# A nanobody against a LUD domain-containing protein

The starting design was a nanobody modelled against a helical face of a LUD domain-containing protein. Structures and outcomes here reflect computational predictions, not laboratory measurements.

Target sequence: MENLKKVYEKHGFELICIPNKEEALRVAMSFVKPQMRIGFGGSTSVKEIGLYEYVTSRKDITLFNQYESGISMEENVERRRQGLLVDLYICSTNALSKNGELINADGSGNRVAAQMFGPKKVLIIAGKNKLVETIEDGFKRIREVAAPKNLERMNNVAKSMGKVPRYTLETIGQKFSYITGDEVGRTSIILVDEDLGF

Starting nanobody: QVQLVESGGGLVQAGGSLRLSCTASGYTDGIDVMAWYRQAPGKERELVAAIDTAGLTIYADSVKGRFTISRDNTKNTVSLQMDSLKPEDTAVYYCNALILNLLVNILLEFWGQGTQVTVSS

Predicted complex (target, then binder):
């Protein structure tokens, strides 16, 4: 993994390779400073390492949490919009290439936008299952793994709210990004040697 | 440059207690997370417990309910109270510090030299 760290560094990304979920949380905690404005992109991986619970338990930060129970659809959208102008944006990625590239698909677009521009710092949590050889393999992973599972998740959310499911495999993710670099210090990636999310 | 110095290791019988201490010196403003790791002979180093500046903690499953991590931010000291010790807790215990360098936004990690804990059966 030392080679992979150097590949990512050439692209301006800090790659932090961690053996398990507990150590991933330990490292992620160091990125959360008092008085920060913090946003989220949807992520099973962020929840699975306990980072969502950690950040929601902090009382010394401003959190734009669109996943909070009981908020209106309008407030949900507004929190996602505010998440583009934060000190720290916490999310995952659909794929990481061995060539130092990030590949993503998004529905509403807030996560791909935040990764590209807006937040002062981006923290990405990813399991080893997100590693791919090439950019093309990254788009293949999105098409064959991430999009089907995200479709199932979103349809179940709609059902739990008493709403008609609205997405198909073709409409669940229509906003794509492929990022091959960033300025040094803006994007840090915690790569966990366990499977996380989808 | 941060230097970490551990103390409090030793030999103890199963069921006993020990308290480890680690003091950070040098660059002491902005240590974000302090932690204890351990490494038993023939095994990989593993996280035991971690604590942030706000006092929020992580524990390995194997030590939950028996070990308590605490931190004194004014003295830059982290402590590990180890109760109900088992022979399986025998290891070299290492102090660890994480600092997000605000000038370059890169994470820095520092390690102590380690202190031996031996739990006799």
């Amino acid at each position: 993994m030392e080679n992979l760290k150097k590949v990512y560094e050439k692209h301006g990304f800090e790659l932090i390779c961690i053996p398990n979920k507990e150590e991933a949380l330990r490292v992620a905690m160091s990125f959360v400073k008092p008085q920060m404005r913090i946003g989220f992109g949807g992520s099973t991986s962020v929840k699975e390492i306990g980072l969502y619970e950690y950040v929601t338990s902090r009382k010394d930060i401003t959190l734009f949490n669109q996943y909070e129970s009981g908020i209106s659809m309008e407030e949900n959208v507004e929190r996602r919009r505010q998440g583009l102008l934060v000190d720290l944006y916490i999310c995952s990625t659909n794929a990481l290439s061995k060539n130092g590239e990030l590949i993503n698909a998004d529905g509403s677009g807030n996560r791909v936008a935040a990764q590209m521009f807006g937040p002062k710092k981006v923290l990405i949590i990813a399991g080893k299952n997100k590693l791919v050889e090439t950019i093309e393999d990254g788009f293949k992973r999105i098409r064959e793994v991430a999009a089907p599972k995200n479709l199932e998740r979103m349809n179940n959310v709609a059902k739990s709210m008493g709403k008609v499911p609205r997405y198909t495999l073709e409409t669940i993710g229509q906003k794509f990004s492929y990022i091959t670099g960033d300025e040094v210090g803006r994007t840090s990636i915690i790569l966990v040697d366990e499977d996380l999310g989808f | 440059q941060v230097q970490l110095v551990e103390s409090g290791g030793g030999l103890v019988q199963a069921g006993g207690s020990l308290r480890l201490s680690c003091t950070a010196s040098g660059y002491t403003d902005g240590i974000d997370v302090m932690a204890w790791y351990r490494q038993a002979p023939g095994k990989e180093r593993e996280l035991v417990a971690a604590i942030d500046t706000a006092g929020l903690t992580i524990y390995a499953d194997s030590v939950k309910g028996r070990f308590t991590i605490s931190r004194d931010n004014t003295k830059n000291t982290v402590s590990l109270q180890m109760d109900s010790l088992k022979p399986e807790d025998t290891a070299v215990y290492y102090c660890n510090a994480l600092i997000l360098n605000l000038l370059v936004n890169i994470l820095l990690e520092f390690w102590g030299q380690g202190t031996q804990v031996t739990v006799s059966s």

Residues are numbered sequentially along each chain, without an antibody numbering scheme. The nanobody lay across the target helix spanning E22 to F31, surrounding the target's R26 with its own Y37, L47, A50, I58, N96, L98 and E109. On one side, CDR2 reached the target's Y54 and R58. On the other, CDR1 met the target's S30 and K33, and CDR3 extended toward its E14, I16 and K121.

Every substitution below was made in the nanobody, on the best design so far, called the parent sequence.

## 1. N105D+L107P

Per the model, binding after N105D+L107P moved downward from the parent sequence. In CDR3, N105 had formed a backbone hydrogen bond with the target's K121, while L107 had formed one with its E14 and lain against its I16, V27 and F31. The variant had no reliable placement. Proline constrains the backbone and aspartate adds charge, so either may have disturbed the loop.

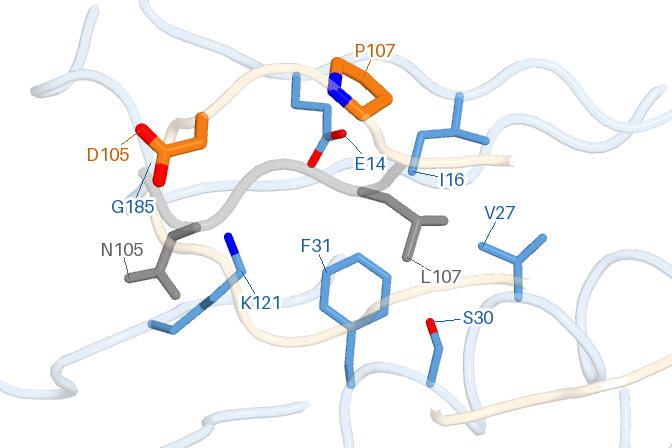
N105D+L107P overlaid on the earlier pose near target E14, I16, F31 and K121, with old side chains gray, new ones orange and target residues blue. In every panel, a dashed line is a polar contact in that particular model; a bond that most other predictions lack is treated as absent in the text.

## 2. L102Y+L107I

The computed call on L102Y+L107I was worse. CDR3's L102 had rested against the target's K33, and L107 against its hydrophobic I16, V27 and F31. No dependable pose emerged. Tyrosine's bulk or isoleucine's branching near the backbone could have spoiled the fit.

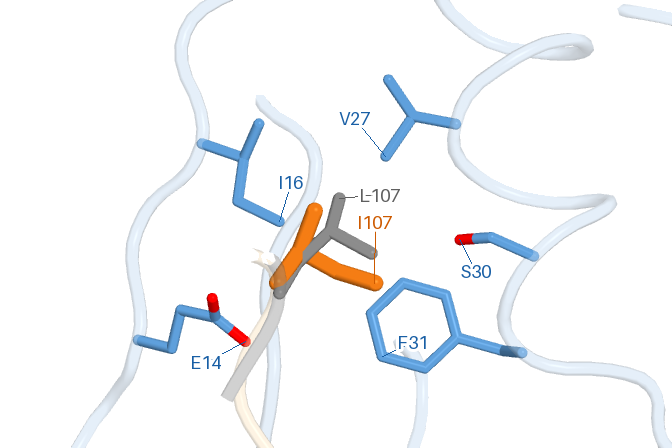
L107I beside target I16, V27 and F31.

## 3. D32W+I106H

Predicted affinity after D32W+I106H stood below that of the parent sequence. D32 in CDR1 had touched the target's S30 and formed a salt bridge with its K33, which tryptophan cannot do. I106 in CDR3 had leaned on the target's E14. With the variant's position uncertain, the lost charge pair was only one possible cause.

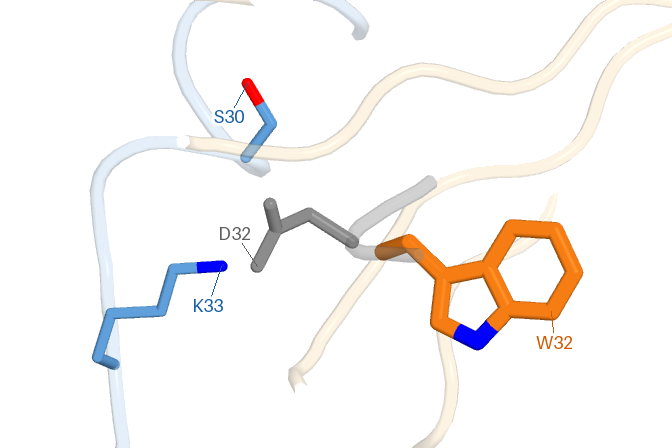
D32W beside target S30 and K33.

## 4. A54V

The modelled interaction between the target and the A54V variant benefited. This CDR2 alanine had made no lasting contact, whereas valine reached the target's R58. The extra methyl groups probably added useful packing against arginine's long side chain. The variant became the parent sequence.

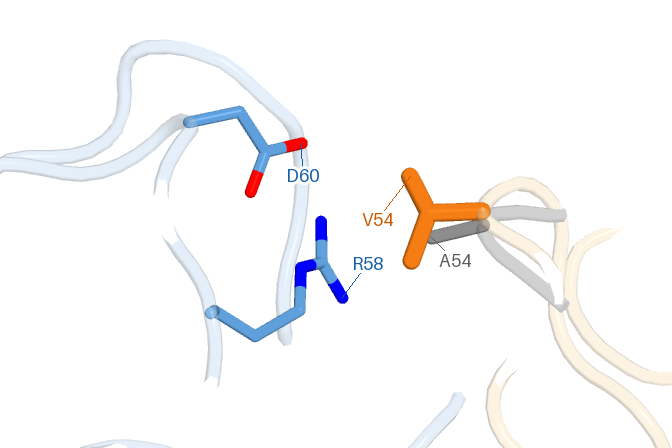
A54V beside target R58 and D60.

## 5. D52E

In the model, binding after D52E moved sharply downward. D52 in CDR2 had nestled against the target's M29 and Y54, hydrogen-bonding to that tyrosine and forming a salt bridge with the target's R58. Glutamate kept the charge, yet the variant found no convincing pose. Its extra methylene likely pushed the carboxylate out of register with its partners.

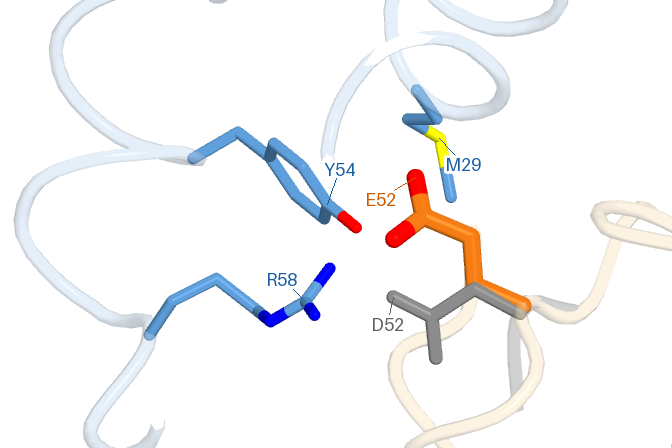
D52E overlaid on the earlier pose near target M29, Y54 and R58.

## 6. E109D

For E109D, the predicted call was better. Both acids at this CDR3 position formed a salt bridge with the target's R26. Elsewhere, the nanobody's L56 and L100 gained packing on the target's S57 and S30, respectively. Its N105 and L107 lost hydrogen bonds to the target's G185 and E14, and its D61 came near the target's like-charged E22. The shorter acid may have reseated the nanobody favorably, though these mixed changes left the reason open. E109D was carried forward.

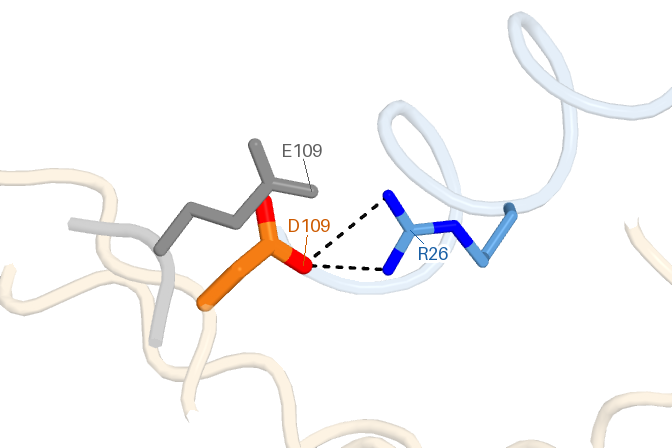
E109D beside target R26.

## 7. L98A+L100D

Computed affinity after L98A+L100D stood far below that of the parent sequence. In CDR3, L98 had covered the target's R26, V27 and S30, while L100 had covered its S30 and F31 and made a backbone hydrogen bond with its K33. The variant could not be placed reliably. Shrinking one leucine and charging the other presumably stripped away central hydrophobic packing.

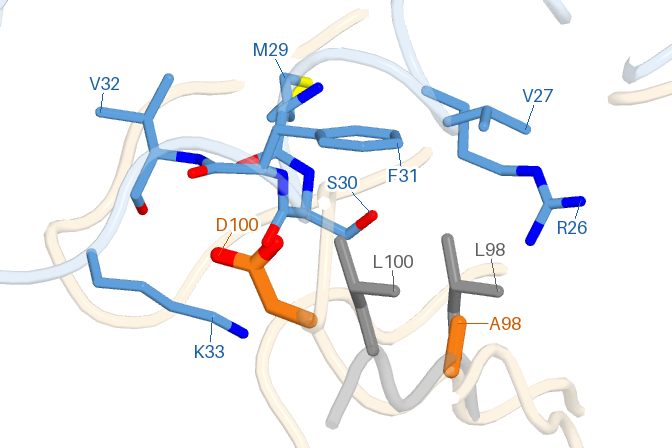
L98A+L100D overlaid on the earlier pose near target R26, V27, S30 and F31.

## 8. D32H+L98D

The predicted interaction with the D32H+L98D variant suffered greatly, and its pose was unresolved. Histidine removed the acid paired with the target's K33, while aspartate put a charge where leucine had lain against the target's R26, V27 and S30. Either loss could have mattered, and the nearby arginine apparently did not compensate.

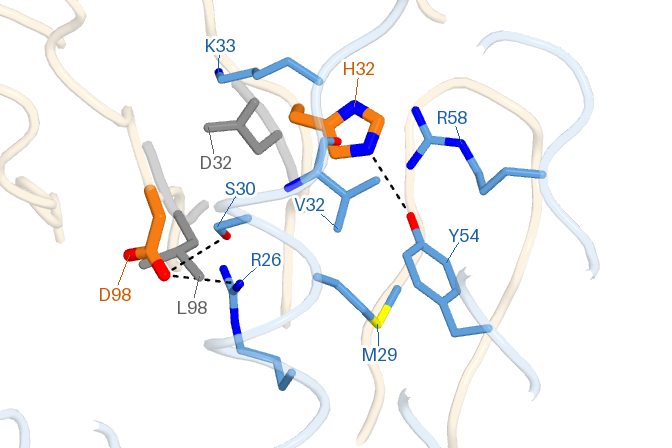
D32H+L98D near target R26, S30 and K33.

## 9. N101D

According to the model, binding after N101D moved steeply downward. Neither asparagine nor aspartate at this CDR3 position held a consistent contact with the target, so contacts did not explain the result. An effect on the loop's shape or charge was possible.

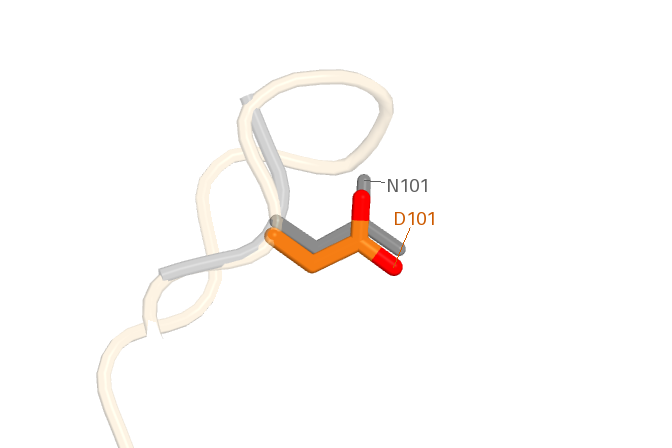
N101D, with no target residue close enough to draw.

## 10. I58R+L103K

The model's call on I58R+L103K was better. In CDR2, I58 had lain against the target's L25, R26 and M29, whereas arginine lay against its L25 and Y54. Position 103 in CDR3 had no stable contact before or after. The nanobody's A50 and D52 lost packing on the target's R26 and M29, respectively, and its D61 no longer sat near the target's E22. Relief of that repulsion may have helped, as may exchanging an apparently exposed leucine for lysine. Neither substitution was tested alone, and both entered the parent sequence.

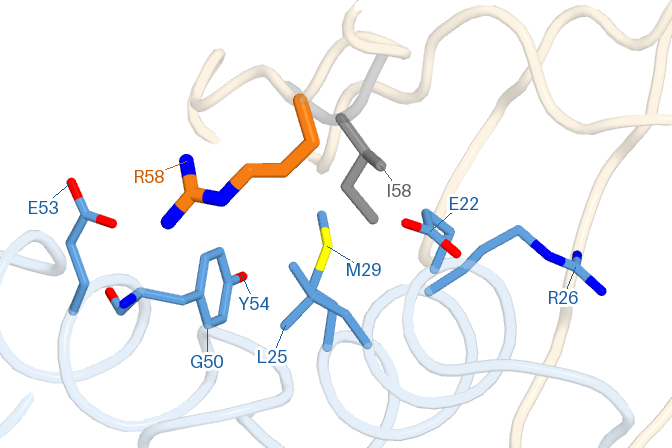
I58R near target L25, R26, M29 and Y54.

## 11. D29P

Expected affinity after D29P stood below that of the parent sequence. This CDR1 position made no persistent target contact with either residue, leaving no direct explanation. Proline may have restricted the loop leading to the nanobody's D32.

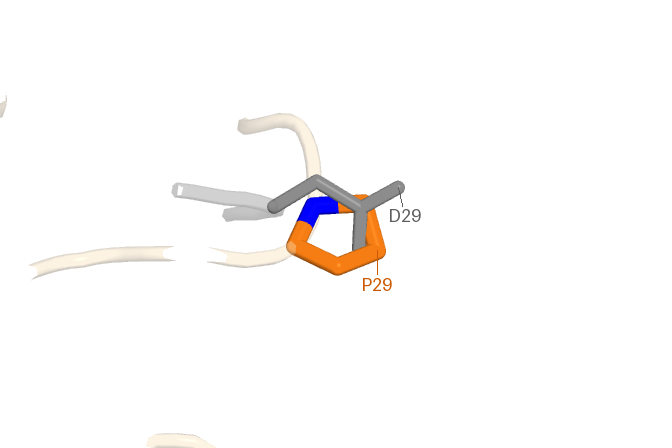
D29P, with no target residue within drawing range.

## 12. D32F+D109E

The computed interaction with the D32F+D109E variant suffered severely, with no trustworthy pose. Phenylalanine could not keep the salt bridge to the target's K33. Glutamate restored the longer acid opposite the target's R26, already the less favored choice in design 6. Both plausibly contributed.

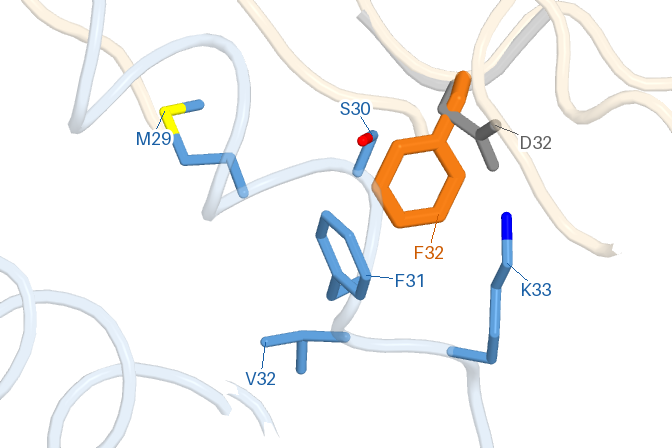
D32F overlaid on the earlier pose near target S30, F31 and K33.

## 13. L56V+T57A

Per the model, binding after L56V+T57A moved upward. In CDR2, valine kept leucine's packing on the target's Y54 and R58 but gave up its S57. The nanobody's position 57 held no regular contact as threonine or alanine. Nearby, the nanobody's D52 gained packing on the target's R58, its V54 reached the target's D60, and its R58 hydrogen-bonded to the target's S57. Smaller side chains may have let the loop settle closer. The pair was carried forward together.

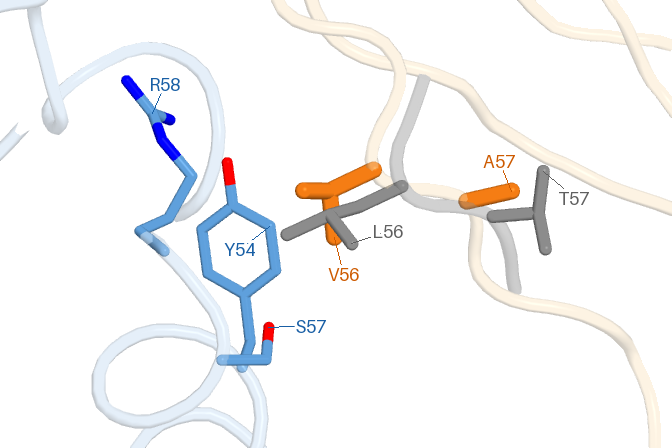
L56V+T57A beside target Y54, S57 and R58.

## 14. V54T+N105D

The predicted call on V54T+N105D was far worse, and the variant lacked a well-defined pose. The nanobody's V54 had pressed against the target's R58 and D60, and threonine made that surface more polar. Its N105 had touched the target's G185 and hydrogen-bonded to the target's E14 and K121. Aspartate's side chain cannot normally donate a hydrogen bond and might repel that glutamate, which would also fit design 1, although N105D was never isolated.

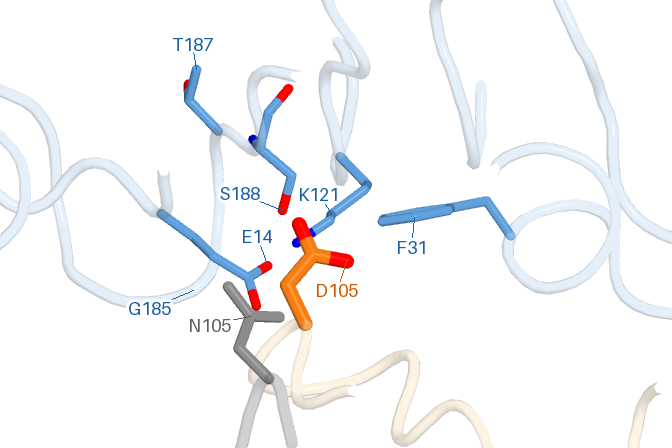
N105D overlaid on the earlier pose near target E14, K121 and G185.

## 15. D32S+D109G

Modelled affinity after D32S+D109G stood far below that of the parent sequence. The two aspartates had formed salt bridges with the target's K33 and R26, respectively. Serine and glycine could supply neither, which probably explained why no clear pose was found.

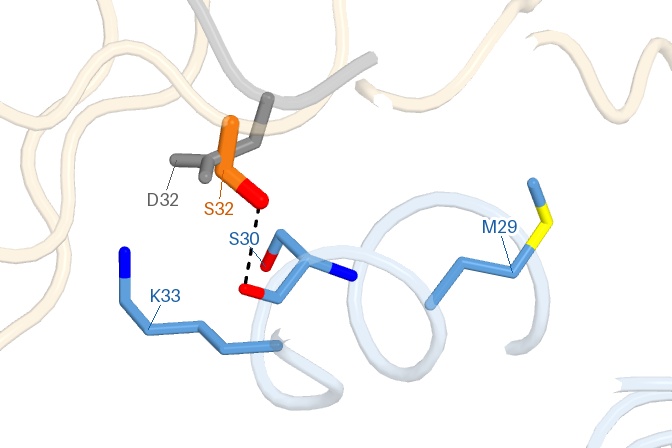
D32S beside target M29, S30 and K33.

## 16. D32R+N96R

The predicted interaction with the D32R+N96R variant suffered heavily. D32 had paired with the target's K33, and N96 in CDR3 had hydrogen-bonded to the target's R26. The variant's placement was uncertain, but two bulky cations at these basic sites would likely bring repulsion and crowding.

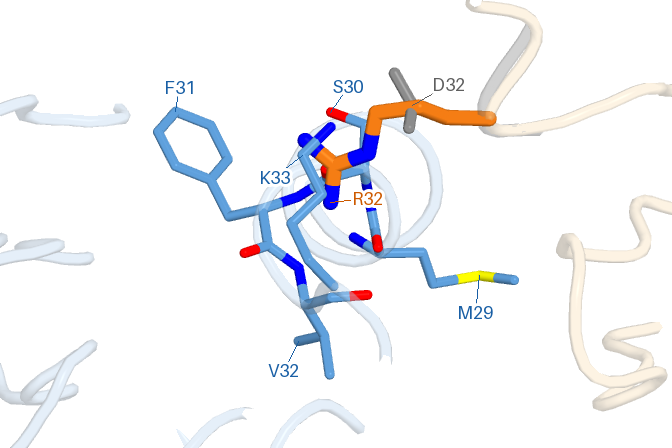
D32R overlaid on the earlier pose near target S30, F31 and K33.

## What the target favored

Design 13 was the best overall, carrying A54V+L56V+T57A+I58R+L103K+E109D. Its interface was modelled with confidence, and its predicted binding was far better than that of the starting design.

Final nanobody: QVQLVESGGGLVQAGGSLRLSCTASGYTDGIDVMAWYRQAPGKERELVAAIDTVGVARYADSVKGRFTISRDNTKNTVSLQMDSLKPEDTAVYYCNALILNLKVNILLDFWGQGTQVTVSS

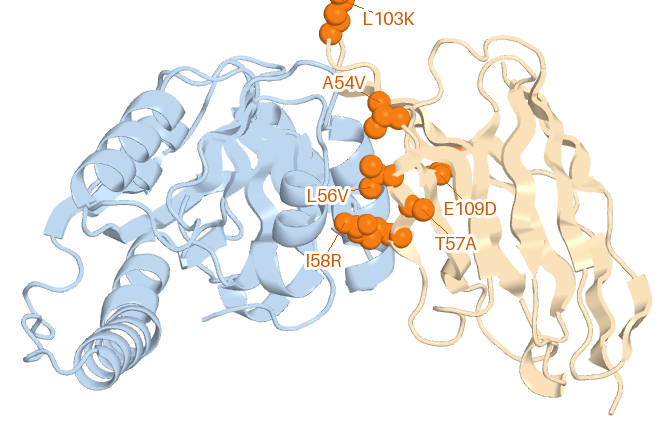
The whole final complex, with the target pale blue, the nanobody pale orange and side chains differing from the start as orange spheres.

The predictions favored short acids facing the target's basic residues: nanobody D109 at target R26, D52 at target R58 and Y54, and D32 at target K33. Aspartate beat glutamate in single substitutions at 52 and 109. Every design replacing D32 fared worse, though always with a second change. The nanobody's Y37 and N96 supplied further hydrogen bonds to the target's R26.

In CDR3, the favored designs kept leucines at 98, 100, 102 and 107 over the target surface around I16, V27, S30 and F31, with a neutral N105 bonding to the target's E14 and K121. In CDR2, they used compact valines at 54 and 56 against the target's R58, and an arginine at 58 reaching the target's L25, E53, Y54 and S57.

The predictions argued against removing or lengthening the key acids, placing positive charge opposite the target's R26 and K33, and adding acids along CDR3 from 98 to 105. Both designs that introduced a loop proline also fared worse. As N101D and D29P suggested, a position without target contacts was not necessarily free to change.